# Designing a Nanobody Against an ArsR Family Transcriptional Regulator

The target is an ArsR family transcriptional regulator from *Thermosphaera aggregans*, and the binder is a nanobody. Every structure and every outcome below is computed by a structure prediction model; none has been tested in the laboratory. Residues are numbered sequentially along each chain as shown.

Target sequence: MTLDEKIEVVIELLTRVLMKLEKLETELDRAGGDPYVYQISLELATFLSKPIVETLEAARRVYSVIAGFSEIDSISKAIIYVLSACEPYSISEITRKVRELRGSSSRRIISDRLRGLEARGVVVNVGSPQRPRFTLKACGDGKYGREA

Starting nanobody, the first reference: EVQLVESGGGLVQPGGSLRLSCAASGRSLSLKAMAWFRQAPGQEREFVAGINWNGGNTLYADSVRGRFTNSRDNSKNTLYLQMNSLRAEDTAVYYCAAVLTLSPNIRVEPSEYNYWGQGTLVTVSS

## S28F/N54D/V108M

This variant changes one residue in each of the binder's three CDR loops. In the reference, S28 in CDR1 comes near the target's L42 and T46 without settling against them. N54 in CDR2 and V108 in CDR3 have no steady partner on the target. The edits bring in a large aromatic ring, a negative charge and a longer, flexible side chain.

Together they are expected to hurt, and the reference stays as it was. The model gives no placement of this variant that can be trusted, so the contacts can't explain the loss or divide the blame among the three edits.

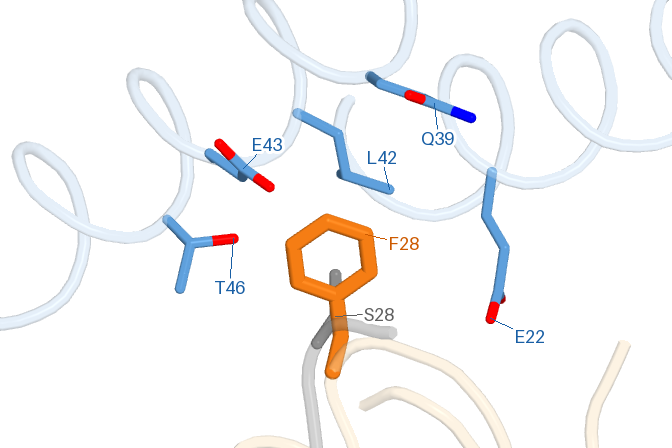
S28F in the binder's CDR1, near the target's E22, Q39, L42, E43 and T46, with the old side chain in gray, the new one in orange and the target's residues in blue. The close-ups each come from a single predicted structure, whose polar contacts are dashed; the text follows the consensus of the predictions, so the two can differ.

## L31I/T58I/L59E

In the reference, the binder's L31 in CDR1 lies against the target's L18, T46 and K50, giving the loop a greasy foothold. T58 and L59 in CDR2 sit near the target's loop from K143 to E147, though neither makes firm contact. The edits reshape the first side chain, make the second greasy and give the third a negative charge.

The combination is expected to hurt badly, so none of it is carried forward. The new contacts can't be read with confidence, and three simultaneous edits leave the cause open. L31I needs to be seen by itself.

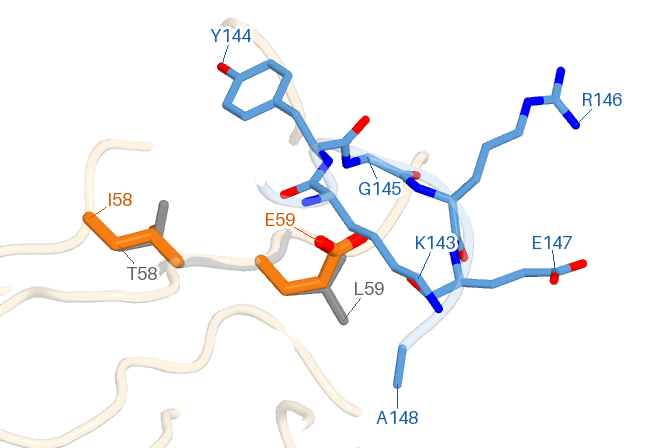
L59E and T58I in the binder's CDR2, laid onto the earlier design's pose, near the target's loop residues K143 to A148.

## L31I

Here the same CDR1 edit stands alone. Leucine and isoleucine have the same atoms and are similarly greasy, but isoleucine branches closer to the backbone. The question is whether the contact with the target's L18, T46 and K50 depends on that difference.

This small edit is expected to hurt badly on its own, and L31 stays in the reference. No reliable pose shows where I31 goes. Since greasiness hardly changes, the likelier reason is shape. The result also shows that L31I is enough to account for a large loss in the previous variant, which leaves T58I and L59E unjudged.

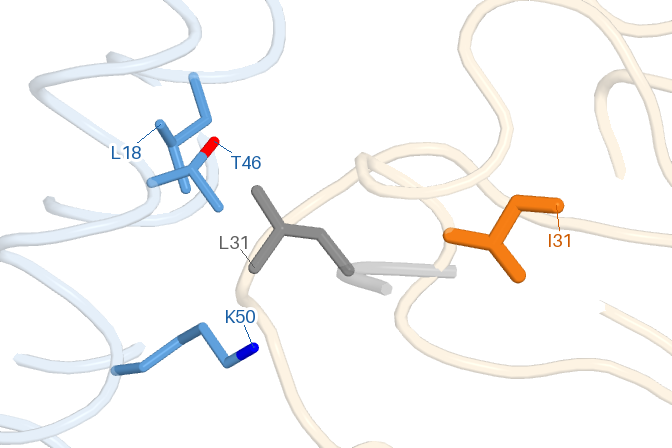
L31I in the binder's CDR1, laid onto the earlier design's pose, with the target's L18, T46 and K50.

## K32Y/L100I/N105R

The binder's K32, in CDR1, forms a salt bridge with the target's E22. In CDR3, L100 packs against the target's L18 and M19, while N105 only comes near E8. The variant replaces the lysine with a tyrosine, reshapes the greasy residue at 100 and puts a positive charge at 105.

It is expected to help, and all three edits enter the new reference. Y32 gives up the salt bridge but hydrogen-bonds to E22 and packs on it. I100 keeps L18 and M19 and adds E22, R105 rests on the target's Y144, and the binder's unchanged Y115 now also packs on E22. A plausible reason is this fuller set of contacts around E22, though the gain belongs to the three edits jointly.

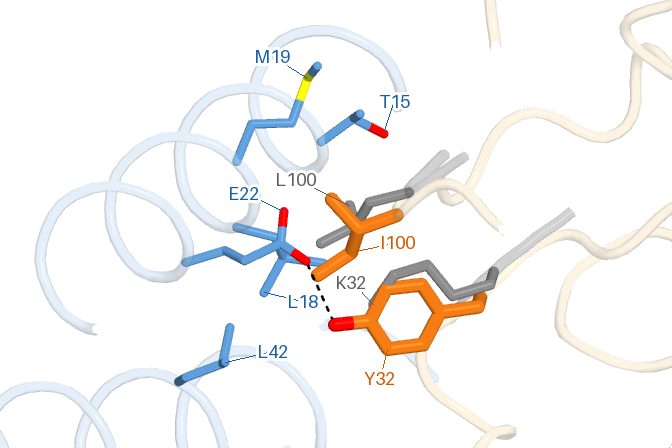
L100I and K32Y in the binder, with the target's T15, L18, M19, E22 and L42.

## N54H/N57T/L102H

Two of these edits fall in CDR2, where the binder's N54 approaches the target's E54 and N57 approaches G142 and K143, neither firmly. The third is in CDR3. There L102 packs on the target's L14, L18 and V53, and its backbone hydrogen-bonds to T15.

The variant is expected to hurt, and the reference is unchanged. H102 keeps the backbone bond to T15, packs on L18, T46 and V53, and gains a hydrogen bond to S49, but it loses L14. H54 and T57 find no steady partners. The whole binder also shifts: W53 picks up T46, while S30 loses its hydrogen bond to K50. Histidine is more polar than leucine and probably suits this greasy patch less well, but the other two edits may share the blame.

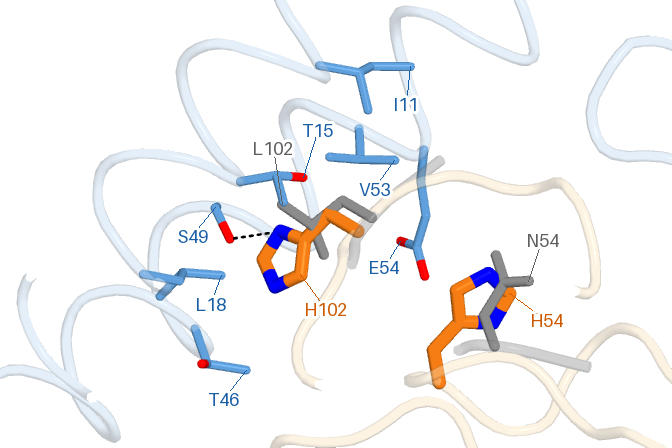
L102H and N54H in the binder, with the target's I11, T15, L18, T46, S49, V53 and E54.

## T58D/I100M/L102K

The binder's T58 has no steady contact in the current reference. I100 packs on the target's L18, M19 and E22. L102 still sits against L14, L18 and V53, with its backbone bonded to T15. The edits place a negative charge at 58, a longer flexible side chain at 100 and a positive charge at 102.

This variant is expected to hurt badly, and all three edits are dropped. Its pose is too uncertain to interpret. The likeliest problem is K102, because a charged side chain is a poor match for greasy surroundings, but the combination doesn't isolate it.

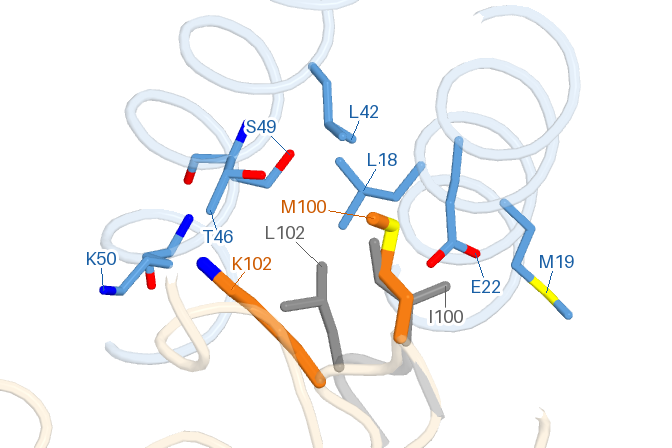
L102K and I100M in the binder's CDR3, laid onto the earlier design's pose, with the target's L18, M19, E22, L42, T46, S49 and K50.

## S28T/A33S/Y115W

The binder's S28 and A33, both in CDR1, have no steady contact with the target. Y115, in CDR3, hydrogen-bonds to the target's E22 and packs on it. The first two edits are small, and the third exchanges one aromatic side chain for a larger one.

The variant is expected to help, and T28, S33 and W115 join the reference. W115 keeps both kinds of contact with E22, while T28 and S33 still touch nothing steadily. The binder's first residue, E1, now bonds through its backbone to the target's E25 and packs on R30, although its negative charge lies close to that of D29. The larger ring at 115 may help to fill the interface, but its effect isn't separated from the other two.

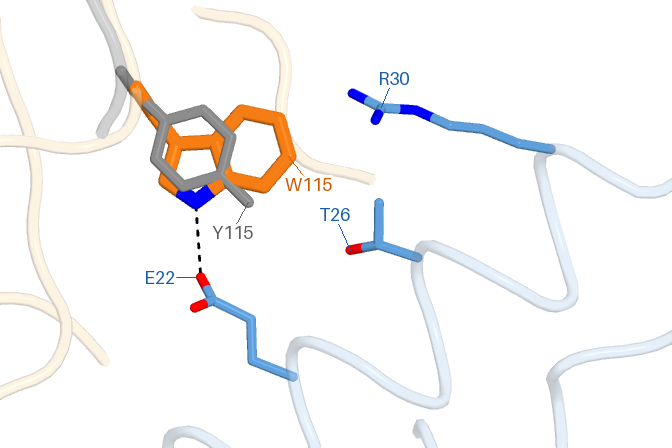
Y115W in the binder's CDR3, with the target's E22, T26 and R30.

## G26E/L31D/Y32N

All three edits are in CDR1. The binder's G26 only comes near the target's Q39, L31 packs on L42 and T46, and Y32 hydrogen-bonds to E22. The variant adds two negative charges and replaces the tyrosine with a small polar residue.

It is expected to hurt, and the reference is kept. D31 holds on to T46 but loses L42, while E26 and N32 have no steady partners. E1 loses its backbone bond to E25 and its packing on R30, and R27 loses its hydrogen bond to the backbone of E22. A charged aspartate is probably a poor substitute for leucine beside L42, though the loss of Y32 may matter as much.

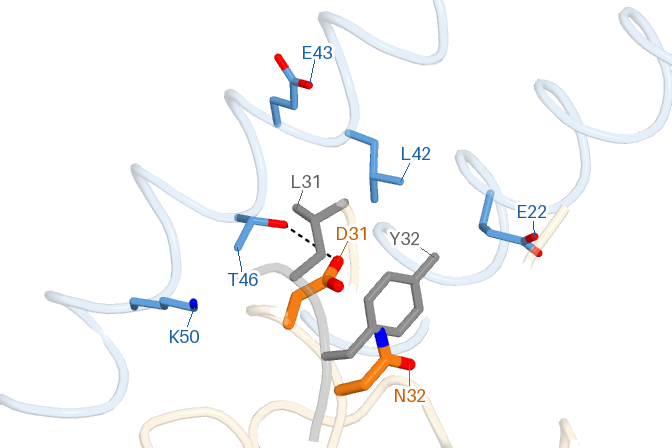
L31D and Y32N in the binder's CDR1, with the target's E22, L42, E43, T46 and K50.

## W53V

This single edit is in CDR2. The binder's W53 is a large aromatic residue packed on the target's K50, V53 and E54. Valine is greasy too, but much smaller.

The edit is expected to help, and the binder's V53 becomes part of the reference. It touches only K50, so its own contacts don't explain the gain. Elsewhere, the binder's L31 now also packs on the target's E43, and L102 also packs on S49. Perhaps the smaller side chain lets its neighbors settle more closely.

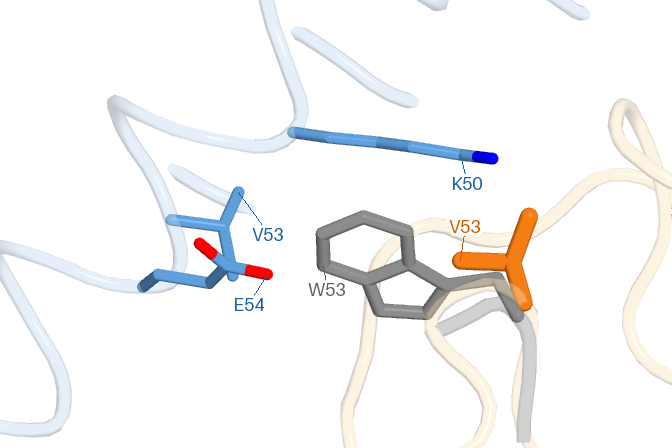
W53V in the binder's CDR2, with the target's K50, V53 and E54.

## W115E

The binder's W115, in CDR3, hydrogen-bonds to the target's E22 and packs on E22 and T26. This edit replaces the large ring with a negatively charged side chain.

It is expected to hurt badly, and W115 stays. E115 makes no favorable contact and sits close to E22, which carries the same charge. R27 now packs on E22, but E1 loses its backbone bonds to E25 and D29. Repulsion between the two glutamates is the likely reason, along with the loss of the ring.

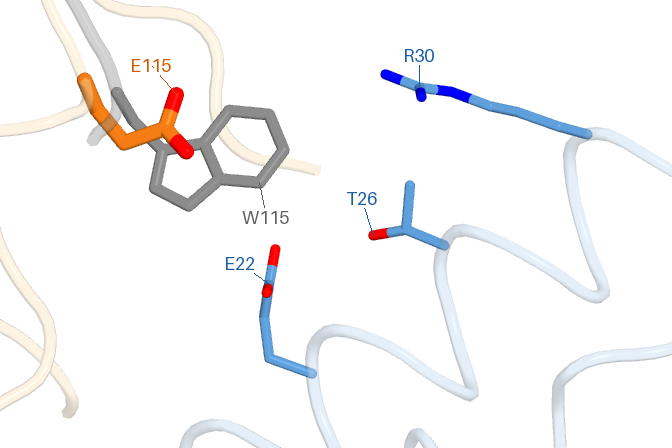
W115E in the binder's CDR3, with the target's E22, T26 and R30.

## L31F/Y32F/W115Y

The binder's L31 packs on the target's L42, E43 and T46, its Y32 hydrogen-bonds to E22, and its W115 both bonds to and packs on E22, with T26 alongside. The variant enlarges the first side chain, removes the hydroxyl group from the second and returns the third to the starting tyrosine.

The outcome is expected to hurt badly, and the reference doesn't change. No trustworthy pose is available. Phenylalanine has no side-chain group to hydrogen-bond with E22, which may be part of the trouble, but this variant can't separate that from the edits at 31 and 115.

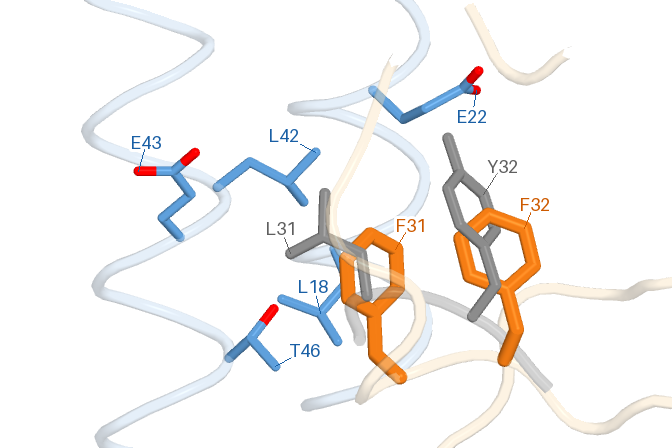
L31F and Y32F in the binder's CDR1, with the target's L18, E22, L42, E43 and T46.

## R27Q/N54E/I100L

The binder's R27, in CDR1, is richly connected. It forms salt bridges with the target's E22 and E25 and hydrogen bonds to T26 and the backbone of E22. In CDR2, N54 packs on K50 and hydrogen-bonds to the target's E54. In CDR3, I100 packs on L18, M19 and E22.

Changing all three is expected to hurt badly, and none of the edits is kept. The variant's contacts can't be read reliably. Glutamine is neutral, so Q27 can't form the two salt bridges, which is a reasonable suspect. The share owed to E54 or L100 in the binder remains unknown.

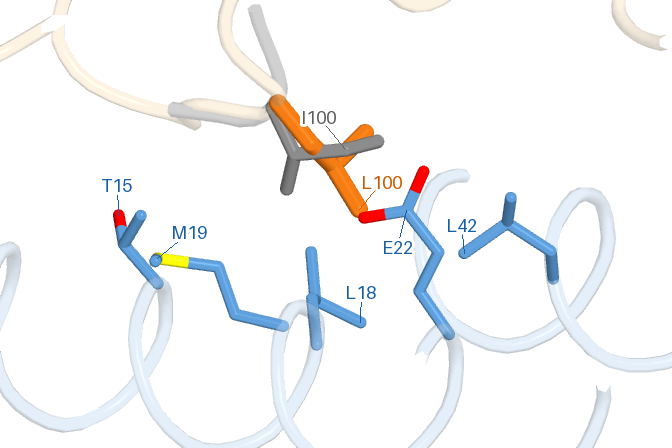
I100L in the binder's CDR3, with the target's T15, L18, M19, E22 and L42.

## S30E/L31H/T101Q

In the binder's CDR1, the backbone of S30 hydrogen-bonds to the target's K50, and L31 packs on L42, E43 and T46. In CDR3, T101 lies near T15 without firm contact.

The variant is expected to hurt badly, so the reference stands. E30 has no steady contact, and H31 and Q101 merely come near K50. The binder shifts, gaining a salt bridge from R107 to E8, packing of L102 on T15, and a hydrogen bond from N114 to the backbone of M19. These don't make up for the losses, which include E1's backbone bonds to E25 and D29. Histidine's greater polarity may cost the greasy contact at 31, but the edits were made together.

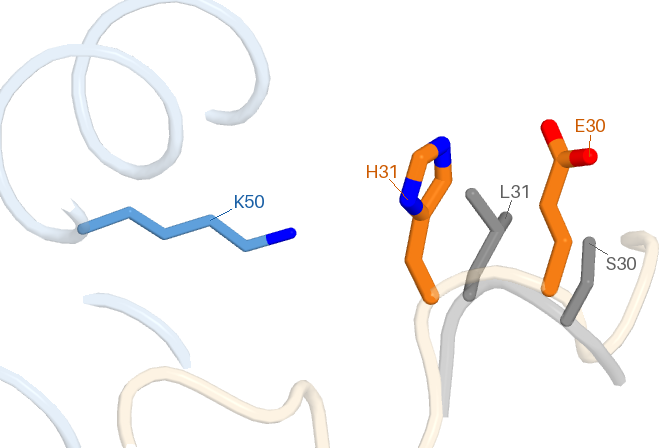
L31H and S30E in the binder's CDR1, with the old binder laid onto the new pose, near the target's K50.

## Y32L

This variant tests CDR1 position 32 alone. The binder's Y32 hydrogen-bonds to the target's E22; leucine is greasy and has no side-chain group that can do so.

The edit is expected to hurt badly, and Y32 remains. L32 has no steady contact, and E1 loses its backbone bonds to E25 and D29 and its packing on T26. The missing hydrogen bond is the simplest explanation.

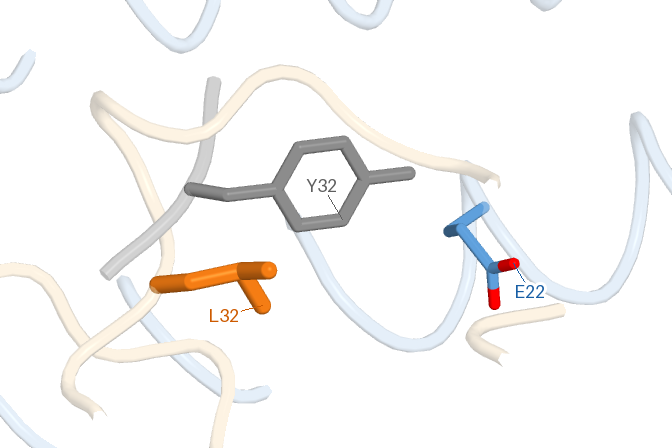
Y32L in the binder's CDR1, with the target's E22.

## Y32F

Phenylalanine gives a finer test at the same position. It keeps tyrosine's aromatic ring and lacks only the hydroxyl group that lets the binder's Y32 hydrogen-bond to the target's E22.

This edit, too, is expected to hurt badly, and the reference keeps its tyrosine. F32 has no steady partner, and E1 again loses its backbone bonds to E25 and D29. An aromatic ring alone therefore seems insufficient here; the hydroxyl group probably matters.

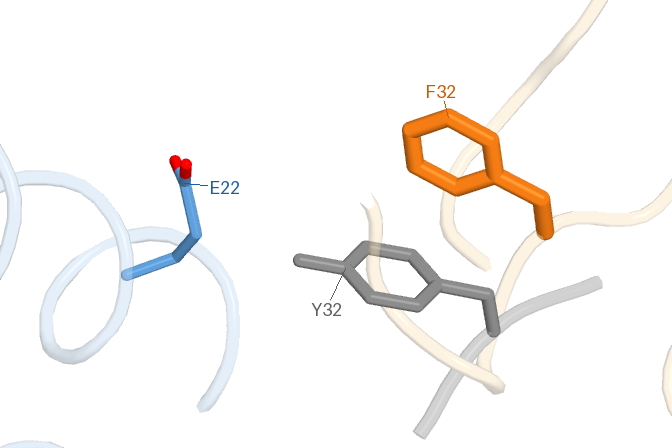
Y32F in the binder's CDR1, with the target's E22.

## S30E/N57F/L59F

The backbone of the binder's S30 hydrogen-bonds to the target's K50. In CDR2, N57 comes near R146, and L59 packs on Y144 and G145. The variant adds a negative charge at 30 and aromatic rings at 57 and 59.

It is expected neither to help nor to hurt appreciably, and the reference is retained. E30 keeps the backbone bond and packs on F47, F57 packs on Y144, and F59 keeps only G145. The binder's V53 exchanges its packing on K50 for a backbone hydrogen bond, and P104 gains Y144. Gains and losses appear to offset each other.

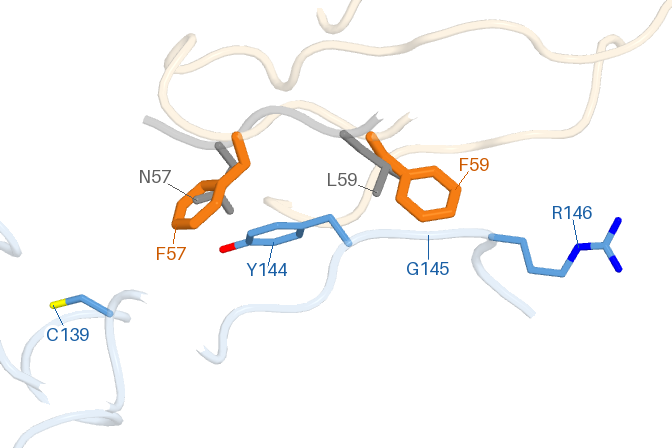
L59F and N57F in the binder's CDR2, with the target's C139, Y144, G145 and R146.

## The Best Design

The best design is the reference that took in W53V. Relative to the start, it carries S28T, K32Y, A33S, W53V, L100I, N105R and Y115W. It is expected to be a large improvement, with moderate confidence in its predicted interface.

Final nanobody: EVQLVESGGGLVQPGGSLRLSCAASGRTLSLYSMAWFRQAPGQEREFVAGINVNGGNTLYADSVRGRFTNSRDNSKNTLYLQMNSLRAEDTAVYYCAAVITLSPRIRVEPSEYNWWGQGTLVTVSS

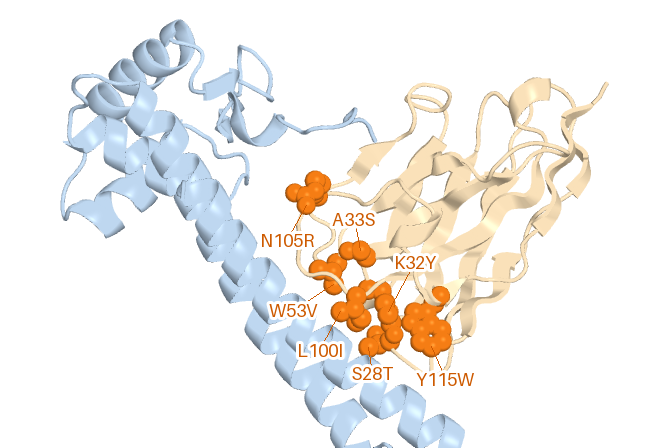
The whole final complex, with the target in pale blue, the binder in pale orange and the side chains that differ from the start as orange spheres.

## What This Target Wants from a Binder

The predictions favor a binder whose CDR1 and CDR3 meet around the target's E22, with greasy side chains on either side.

The clearest lessons come from single edits. At position 32, tyrosine is favored for its hydrogen bond to E22; leucine and phenylalanine each lose badly. At 31, the leucine is worth keeping: even isoleucine loses badly, and every combination that replaces it also fares worse. At 115, a large aromatic residue suits E22 and T26, while glutamate brings like charges together. Tryptophan is the current choice there, but its advantage over tyrosine was never isolated. At 53, valine is favored over tryptophan, so a bigger side chain isn't always better.

Other lessons are more tentative. Position 102 appears to want leucine against L14, L18 and V53, since the combinations containing histidine or lysine lose. Isoleucine at 100 arrived in a successful combination, but its own effect is unknown. Arginine at 27 has clear partners in E22 and E25, and the one combination that removes it loses badly. Positions 57 and 59 seem to tolerate aromatic rings, at least together.

Above all, the predictions advise against placing negative charge beside E22, putting polar or charged groups where leucine packs, and treating similar greasy residues as interchangeable.